The site on this Streptococcus regulator of polyketide synthase expression posed a mixed chemical problem. Its largely helical surface set tryptophans, leucines and a methionine among glutamines and a histidine, so a binder had to cover greasy side chains without stranding the polar groups beside them.

The target sequence was: MTSKDQLQQLFPKGRISTSRSESEELQLPLSEGVWFTLSKEDLTERELGLVELLLGELTQESQHPWAHYFHGTGPIPQELTTLQVIHAHIWTVSDEDGRQAWLDMMTKLLPNLKAYYTTNGHDYTFVLEQSTLFDVREILGDTLSAMEFDFGLRMTLFLGQMWPEKVVGLWPKLVMAEQSIFANWRTHHHQSNLLTFSQLYLWAGQLYPVFKEGLAPLIVHQQLEKEILALWQEGAVLTKAAQSLYIHRNTLQYRLDKWYDWTGLQLKDLTDLAVCYMVIVDMNL

The starting minibinder, 64 residues long, was: RKSEEEIEEAAEEYMEAREELFQAAQEAADDDDDDDDGYGSFSPELREKVSQALEAYRRLLRLL

Co-folded model of the target and the binder:
């Protein structure tokens, strides 16, 4: 991201605009719907060449329809019931044949994959229509080391959250926040790993308010606030939590199963439970 | 009002609490086996780290 002030100092005749301009101008994106706008006639040949190279890089990175959608510059390419994104970062790769073999293997391992793209050859986005019938964590967890060995790669995979259609209006912001927390995590950690959304949420999810904006409506819609609090209090012991709620354990189990089917989060798993608990507590802050 | 030194200390405590919570969550990842119905082993460490991270976060927010 380039600072408005830095651009203004480099190009004093530039201006901020919120609309697309005419063909005699160049527009550098600052944020969604906001551009730093330059007239071509105000640029030297060298400046024009450099700005056009930068714009070419930016527009090429955002040309995939799913990238346009997540960046807020295009419509959703395909309607999904439940979105999950896998974010992959390649630390090292021995050669391009290994990279291509890895991509082929990912496609075979993920029959629910709708698309993938990369912005720079090292950061890949895999778009899934997900359900709990495909245990992506197990599949990729079991195969990560073998893929690294067979294809000569070092990588970290971050399994984004299963986002139901209920929050489809937030999907672009949620996916971009997942990309951001993963990028932030990578500034502190350089090992090959398979990360879950819950692990990164516990690490720094509170710094990304859109995650709460995505999860809180789901918890409220299923009316699970008291159940999550009871499970947290009782150490995720189903029978004790049900007793404290004055309901049968089978009733509680049924509600946890519905939540899992909808979100992929297991409230009997202490890590997933902790995320949901933190969201509820943060809602009340 | 609080000094910049107090804000920096609170931010560092929050960052440390976050990292400890992440490590505890990774250690707990293989404990999702089926101790589910009559008895479960709660991870006091994970619960303690969540509480510490929340308290550190609240402290930081009050200073900002």
């Amino acid at each position: 991201m380039t600072s408005k002030d830095q651009l203004q100092q480099l190009f004093p005749k530039g201006r901020i605009s919120t609309s697309r301009s005419e063909s005699e101008e160049l527009q550098l994106p600052l944020s969604e719907g906001v551009w730093f706008t330059l007239s071509k006639e105000d640029l030297t040949e060298r400046e024009l060449g450099l700005v056009e190279l930068l714009l070419g890089e930016l527009t090429q990175e955002s040309q995939h329809p799913w990238a346009h959608y997540f960046h807020g510059t295009g419509p959703i390419p395909q309607e999904l019931t439940t979105l999950q994104v896998i974010h992959a970062h390649i630390w090292t790769v021995s050669d391009e044949d290994g990279r291509q073999a890895w991509l082929d293997m990912m496609t075979k391992l993920l029959p629910n994959l709708k698309a993938y793209y990369t912005t720079n050859g090292h950061d890949y986005t895999f778009v899934l229509e997900q359900s709990t019938l495909f245990d992506v964590r197990e599949i990729l967890g079991d195969t990560l080391s073998a893929m690294e060995f067979d294809f000569g790669l070092r990588m970290t995979l971050f399994l984004g959250q299963m986002w139901p259609e209920k929050v489809v209006g937030l999907w672009p912001k949620l996916v971009m926040a997942e990309q951001s927390i993963f990028a932030n995590w990578r500034t502190h950690h350089h090992q090959s790993n398979l990360l879950t959304f819950s692990q990164l949420y516990l690490w720094a999810g509170q710094l990304y308010p859109v995650f709460k904006e995505g999860l809180a409506p789901l918890i409220v819609h299923q009316q699970l606030e008291k159940e999550i609090l009871a499970l947290w209090q009782e150490g995720a012991v189903l029978t004790k939590a049900a007793q404290s709620l004055y309901i049968h354990r089978n009733t509680l189990q049924y509600r946890l199963d519905k939540w899992y089917d909808w979100t992929g989060l297991q409230l009997k798993d202490l890590t997933d439970l902790a995320v949901c608990y933190m969201v509820i507590v943060d809602m009340n802050l | 009002r609080k000094s910049e030194e107090e804000i920096e200390e609170a931010a560092e405590e929050y960052m440390e609490a976050r990292e400890e919570l992440f490590q505890a969550a990774q250690e707990a990842a293989d404990d999702d086996d089926d101790d589910d119905d009559g008895y479960g082993s709660f991870s006091p460490e994970l619960r303690e780290k969540v509480s510490q991270a929340l308290e550190a976060y609240r402290r930081l927010l009050r200073l900002l």

Every structure and outcome here was computed, so better and worse refer to predictions and never to measured affinities.

The binder laid two helices on the site. From the first, Tyr14, Arg18, Glu19, Leu21 and Phe22 reached the region around target Trp203. The second spanned a patch including target Trp232, Leu270 and Met278. Each design was made from the best one so far, which I call the template.

The L21K, A25G, D37E variant was predicted to engage the target far less strongly than the starting template. Binder Leu21 had rested on target Leu202, with Ala25 at the edge of that patch and Asp37 making no lasting contact. The variant could not be placed reliably. A charge on a hydrophobic contact and a helix-loosening glycine were both plausible causes.

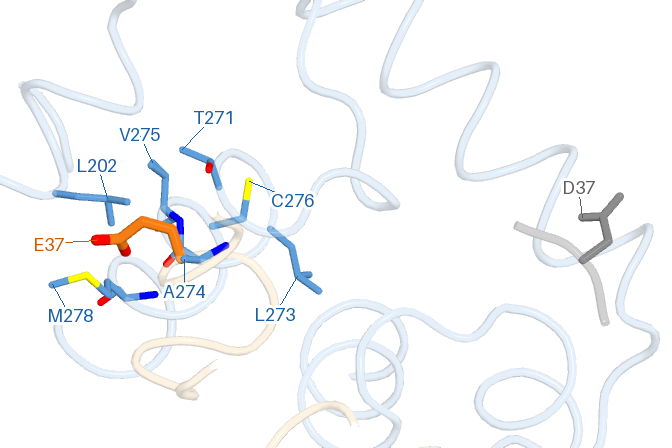
D37E, with the variant overlaid on the earlier pose, the old side chain gray, the new one orange, and target residues including Leu202, Thr271 and Met278 blue. Here and below, any dashes link polar atoms that lie close in one sampled model; the text goes by what most predictions agree on, which may be fewer bonds.

What Y14K and R18A did, basically, was cut predicted binding sharply. Binder Tyr14 had hydrogen-bonded to target Gln206 and leaned on Leu207, while binder Arg18 had lain against target Trp203 and Ala204 and bonded to the tryptophan's backbone. With both gone, no dependable pose emerged, and either loss could have been responsible.

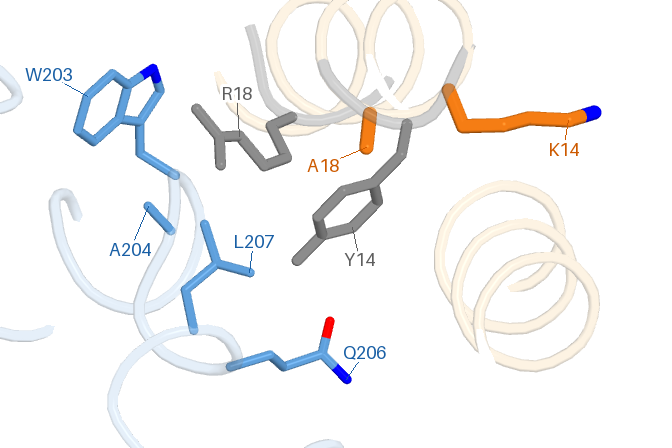
Y14K and R18A overlaid on the earlier pose, with target Trp203, Ala204, Gln206 and Leu207.

When the binder took on A53V, its modelled engagement was enhanced, and this became the template. Ala53, on the second helix, had made no persistent contact, whereas valine grazed target Gln206 and Met278. Binder Gln26 also gained a hydrogen bond to target Asn193. The extra bulk may have filled a little slack.

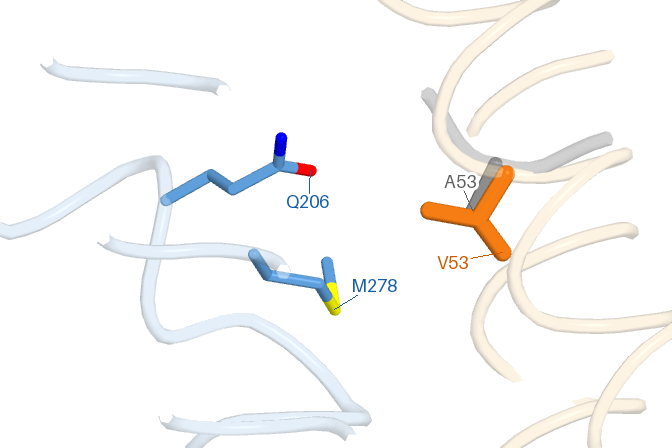
A53V beside target Gln206 and Met278.

Introducing M15F and E19D gave a decline in predicted binding. Neither side chain at binder position 15 held a contact. Glu19 had hydrogen-bonded to target His189 and Trp203, but aspartate kept only the tryptophan, probably for lack of reach. The hydrogen bonds from binder Tyr14 and Arg18 also went, although Tyr57 gained one to the backbone of target Gln206.

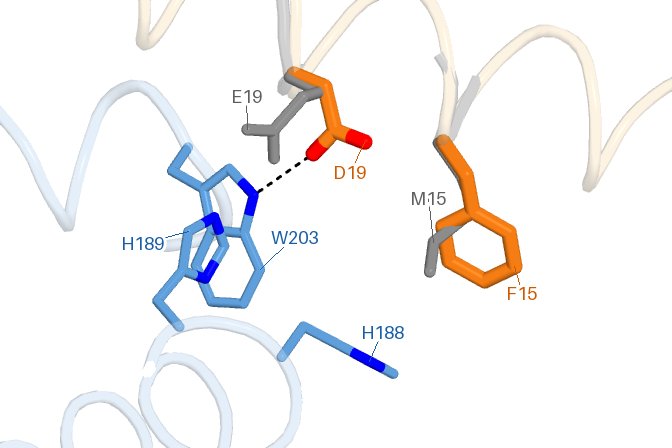
E19D and M15F with target His188, His189 and Trp203.

R18V alone rendered the binder far less potent in the prediction, with no trustworthy pose. Valine could neither donate arginine's side-chain hydrogen bond to the backbone of target Trp203 nor match its length, which suggested that hydrophobicity alone was not enough here.

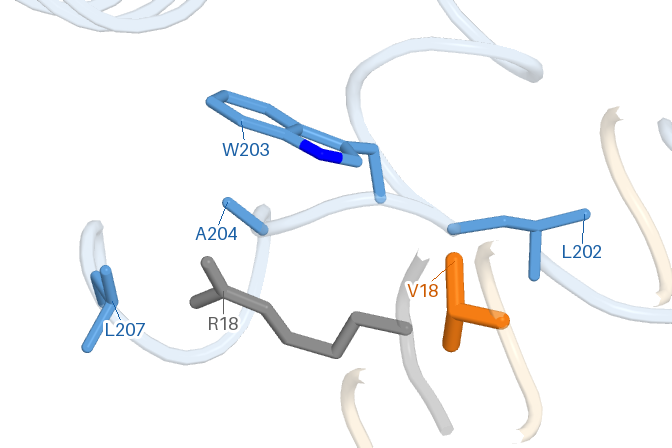
R18V with target Leu202, Trp203, Ala204 and Leu207.

The R18I, F42I variant was computed to engage far less strongly than the template, and its placement was uncertain. Binder Phe42 had sat against target Gly235, but I suspected position 18, where another branched hydrocarbon had replaced the arginine.

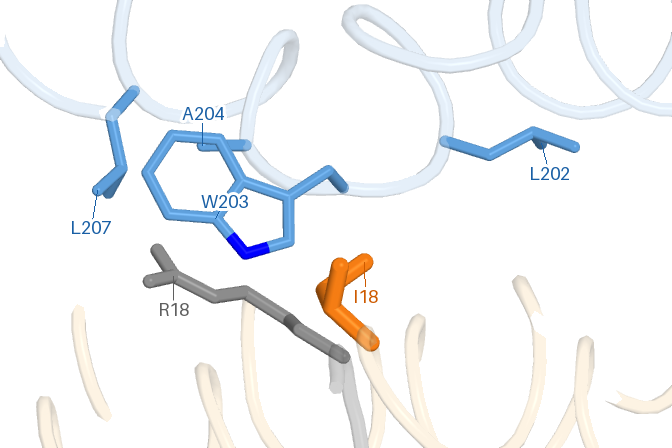
R18I with target Leu202, Trp203, Ala204 and Leu207.

What S43D and Y57H did was boost predicted binding, and both were carried forward. On the second helix, Asp43 only brushed target Leu270, as serine had. Tyr57 had lain against target Gln206 and Leu285, while histidine kept the glutamine and added a hydrogen bond to it. Binder Met15 also settled onto target Glu32, and binder Leu60 onto target Thr18 and Val34. The new bond was an attractive explanation, but the mutations were not separated.

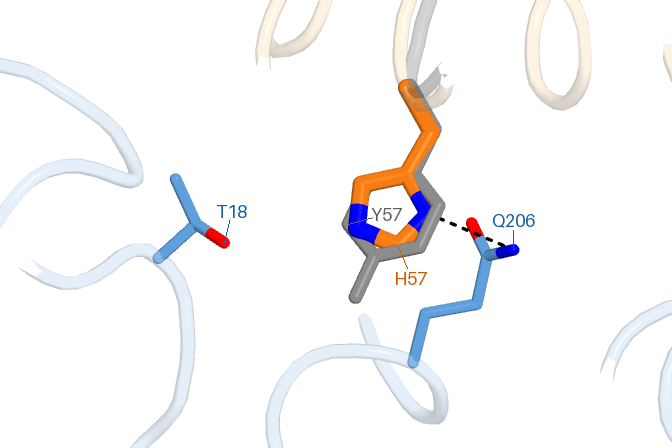
Y57H with target Thr18 and Gln206, the old binder overlaid on the new pose.

Once the binder took on F22L, Y39R and V53A, its expected engagement was badly impaired. Phe22 had nestled among target Trp185, Leu195, Gln199 and Trp203, and leucine no longer reached Leu195. Loop position 39 lost its faint contacts, while Ala53 kept valine's light ones but reversed an earlier gain. The binder shifted, and its Arg18 found new hydrogen bonds that apparently did not compensate.

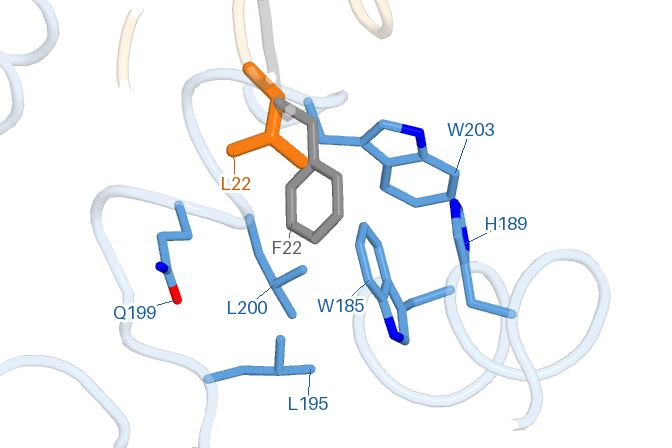
F22L among target Trp185, Leu195, Gln199 and Trp203.

Introducing E8I brought a steep decline in computed binding. Glu8, early in the first helix, had scarcely met target Met1, whereas isoleucine packed against target Ile16. Binder Glu4 gained a salt bridge to target Lys4, but binder Leu64, Leu60 and Arg47 lost interactions with target Ile16, Val34 and the Trp232 backbone, respectively. The new contact may have come at the second helix's expense.

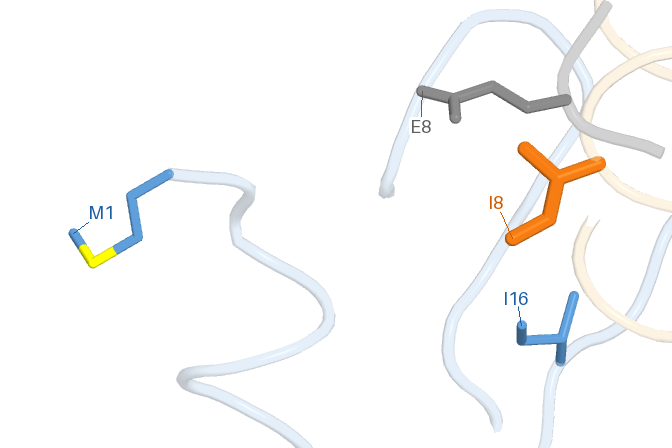
E8I with target Met1 and Ile16.

F42Y with L54N left the modelled binder about as potent as the template, which was retained. Tyrosine covered target Gly235 as phenylalanine had. Binder position 54 exchanged packing against target Met278 and Val281 for a hydrogen bond to Gln206, perhaps an even trade.

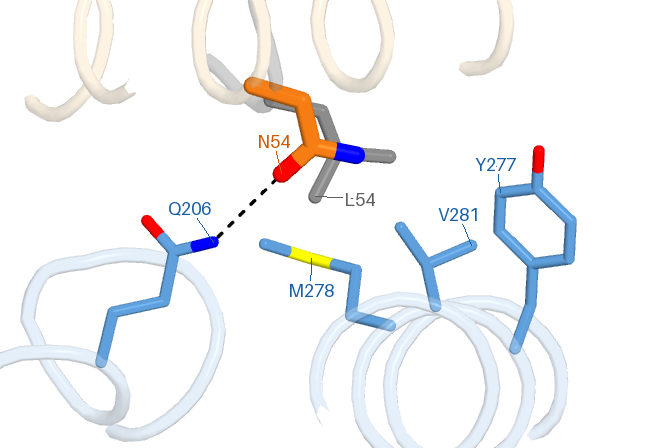
L54N with target Gln206, Tyr277, Met278 and Val281.

The Y39N variant was predicted to engage about as strongly as the template and was not kept. The loop tyrosine had only skimmed target Val237, Leu238 and Arg249, and asparagine still skimmed Val237. Some packing by binder Met15, Val50 and Leu60 disappeared at no evident cost.

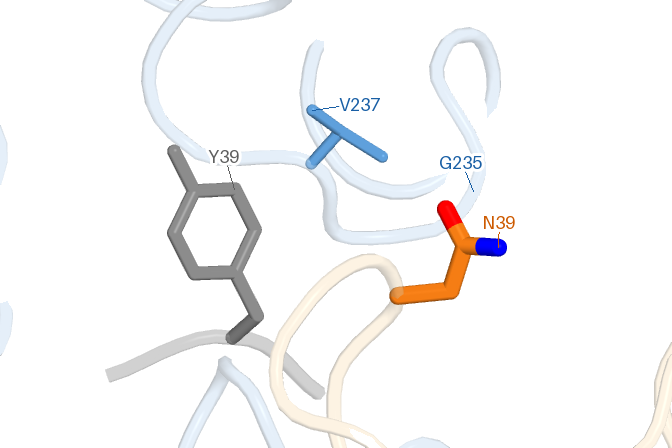
Y39N with target Gly235 and Val237, the old binder overlaid on the new pose.

What F22P, S41R and L54Y did was reduce predicted binding drastically, leaving no credible pose. Proline removed the ring that had lain against target Trp185 and Trp203, and probably distorted the first helix. Added bulk at binder position 41, near target Leu270, or at 54, against target Met278, could also have contributed.

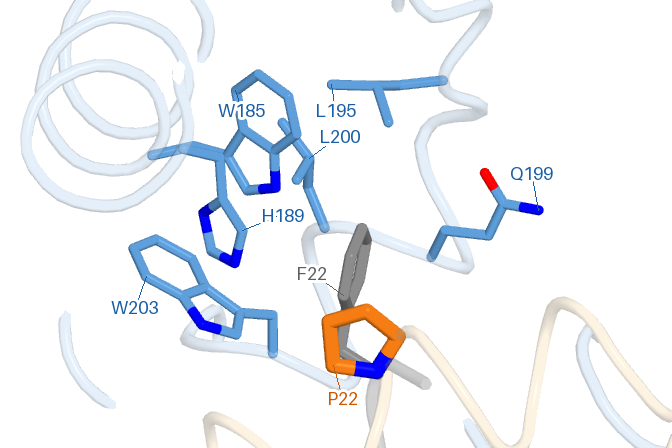
F22P overlaid on the earlier pose, with target Trp185, Leu195, Gln199 and Trp203.

When the binder took on F42I alone, its computed engagement was roughly preserved, and the template stood. Isoleucine gave up the contact with target Gly235, which therefore looked dispensable. This pointed to R18I as the damaging half of the earlier pair.

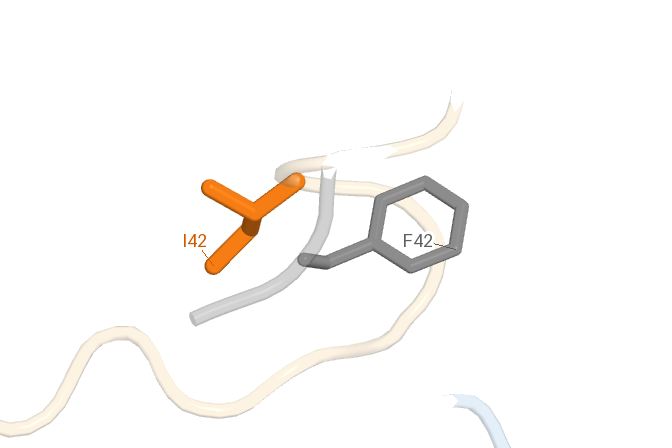
F42I, the old binder overlaid on the new pose, with no target residue near enough to draw.

Introducing A11L, A25V and L54M produced a decline in modelled binding. Binder Val25 now packed against target Gln199, and Met54 added target Tyr277 to leucine's partners. However, Leu11 lost alanine's contact with target Val34, and binder Val50 and Leu60 lost packing too. Larger side chains may have disturbed the seating of the helices, though none could be blamed individually.

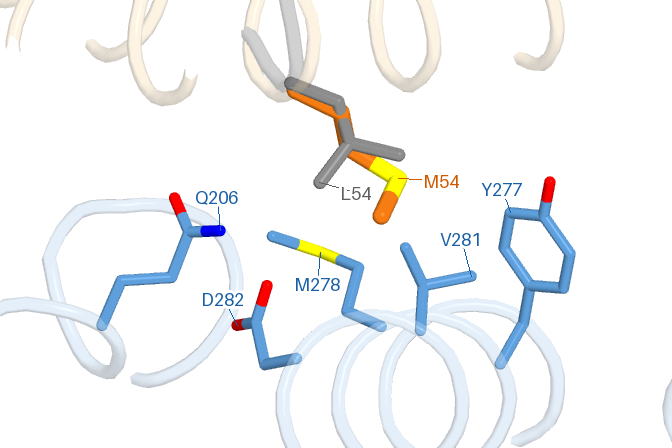
L54M with target Tyr277, Met278 and Val281.

G38D left the binder about equally potent in the prediction and was not adopted. The loop glycine's backbone hydrogen bond to target Lys268 gave way to a salt bridge with target Arg249, plausibly one polar interaction paying for another.

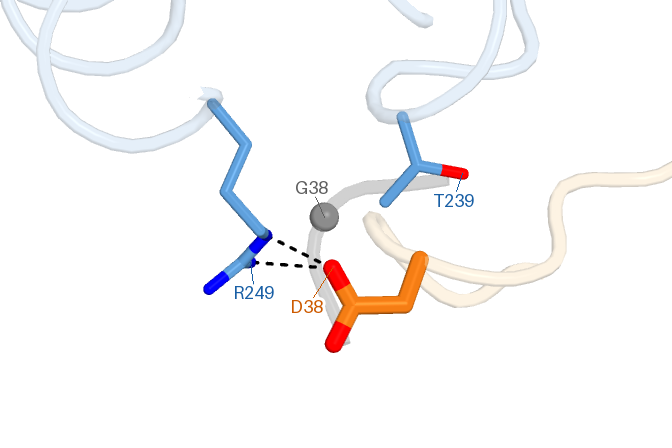
G38D with target Thr239 and Arg249, the old binder overlaid on the new pose.

The F22T, A25G, Q26K variant was predicted to engage far less strongly than the template, and no convincing complex emerged. It gave up both the Phe22 ring and the glutamine that had hydrogen-bonded to target Asn193 and Gln199. Threonine was probably too small a substitute, and glycine may have weakened the helix.

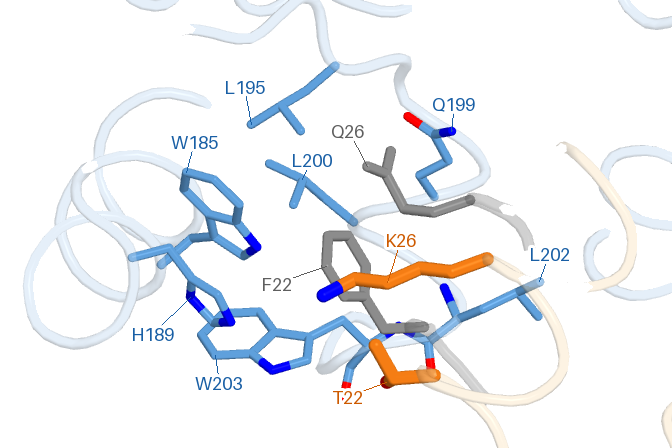
F22T and Q26K with target Trp185, Leu195, Gln199 and Trp203.

What Q26M, A28I and D43A did was raise predicted binding, making a new template. Binder Met26 traded glutamine's hydrogen bonds for packing against target Gln199, and Ile28 lightly touched target Leu270 as well as Thr271. Ala43 sat against target Gly235 and Leu270, where aspartate had hardly made contact. Binder Phe22 gained target His189, and binder Tyr39 gained target Ala236 and a bond to the Lys268 backbone, although binder Arg18, Phe42 and His57 lost some packing. A more hydrophobic rim seemed to help, but the credit belonged to the group.

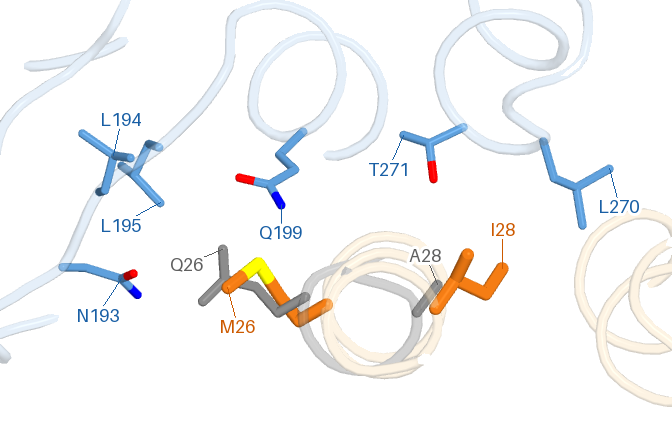
Q26M and A28I with target Asn193, Gln199, Leu270 and Thr271.

That design was the best overall, carrying Q26M, A28I, S43A, A53V and Y57H relative to the start. It was predicted to bind far better than the starting binder, with a confidently modelled interface.

Its sequence was: RKSEEEIEEAAEEYMEAREELFQAAMEIADDDDDDDDGYGSFAPELREKVSQVLEAHRRLLRLL

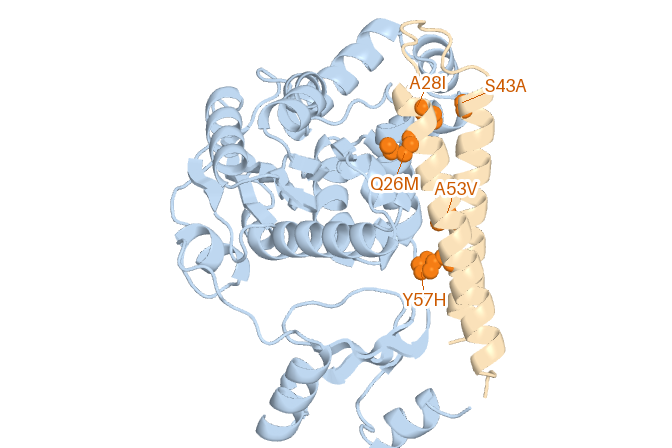
The whole final complex, with the target pale blue, the binder pale orange and side chains that differ from the start as orange spheres.

The predictions favored a first helix anchored around target Trp203. The clearest case was binder Arg18, long enough to pack there and able to bond to the backbone. Evidence from combined mutations also supported a large aromatic at 22, tyrosine at 14, full-length glutamate at 19 and leucine at 21. On the second helix, Leu46, Arg47 and Val50 covered the target's Trp232, Leu270 and Met278 patch, though they were never varied. Valine was preferred to alanine at binder position 53, while His57, Met26, Ile28 and Ala43 arrived in favorable combinations. Positions 38, 39 and 42 tolerated change, and 54 accepted asparagine alongside F42Y.

The predictions argued against branched hydrocarbons at binder position 18, isoleucine at 8, and combinations that removed the ring at 22 or put glycine at 25. They also gave little reason to chase a new hydrophobic contact when established ones were lost in exchange.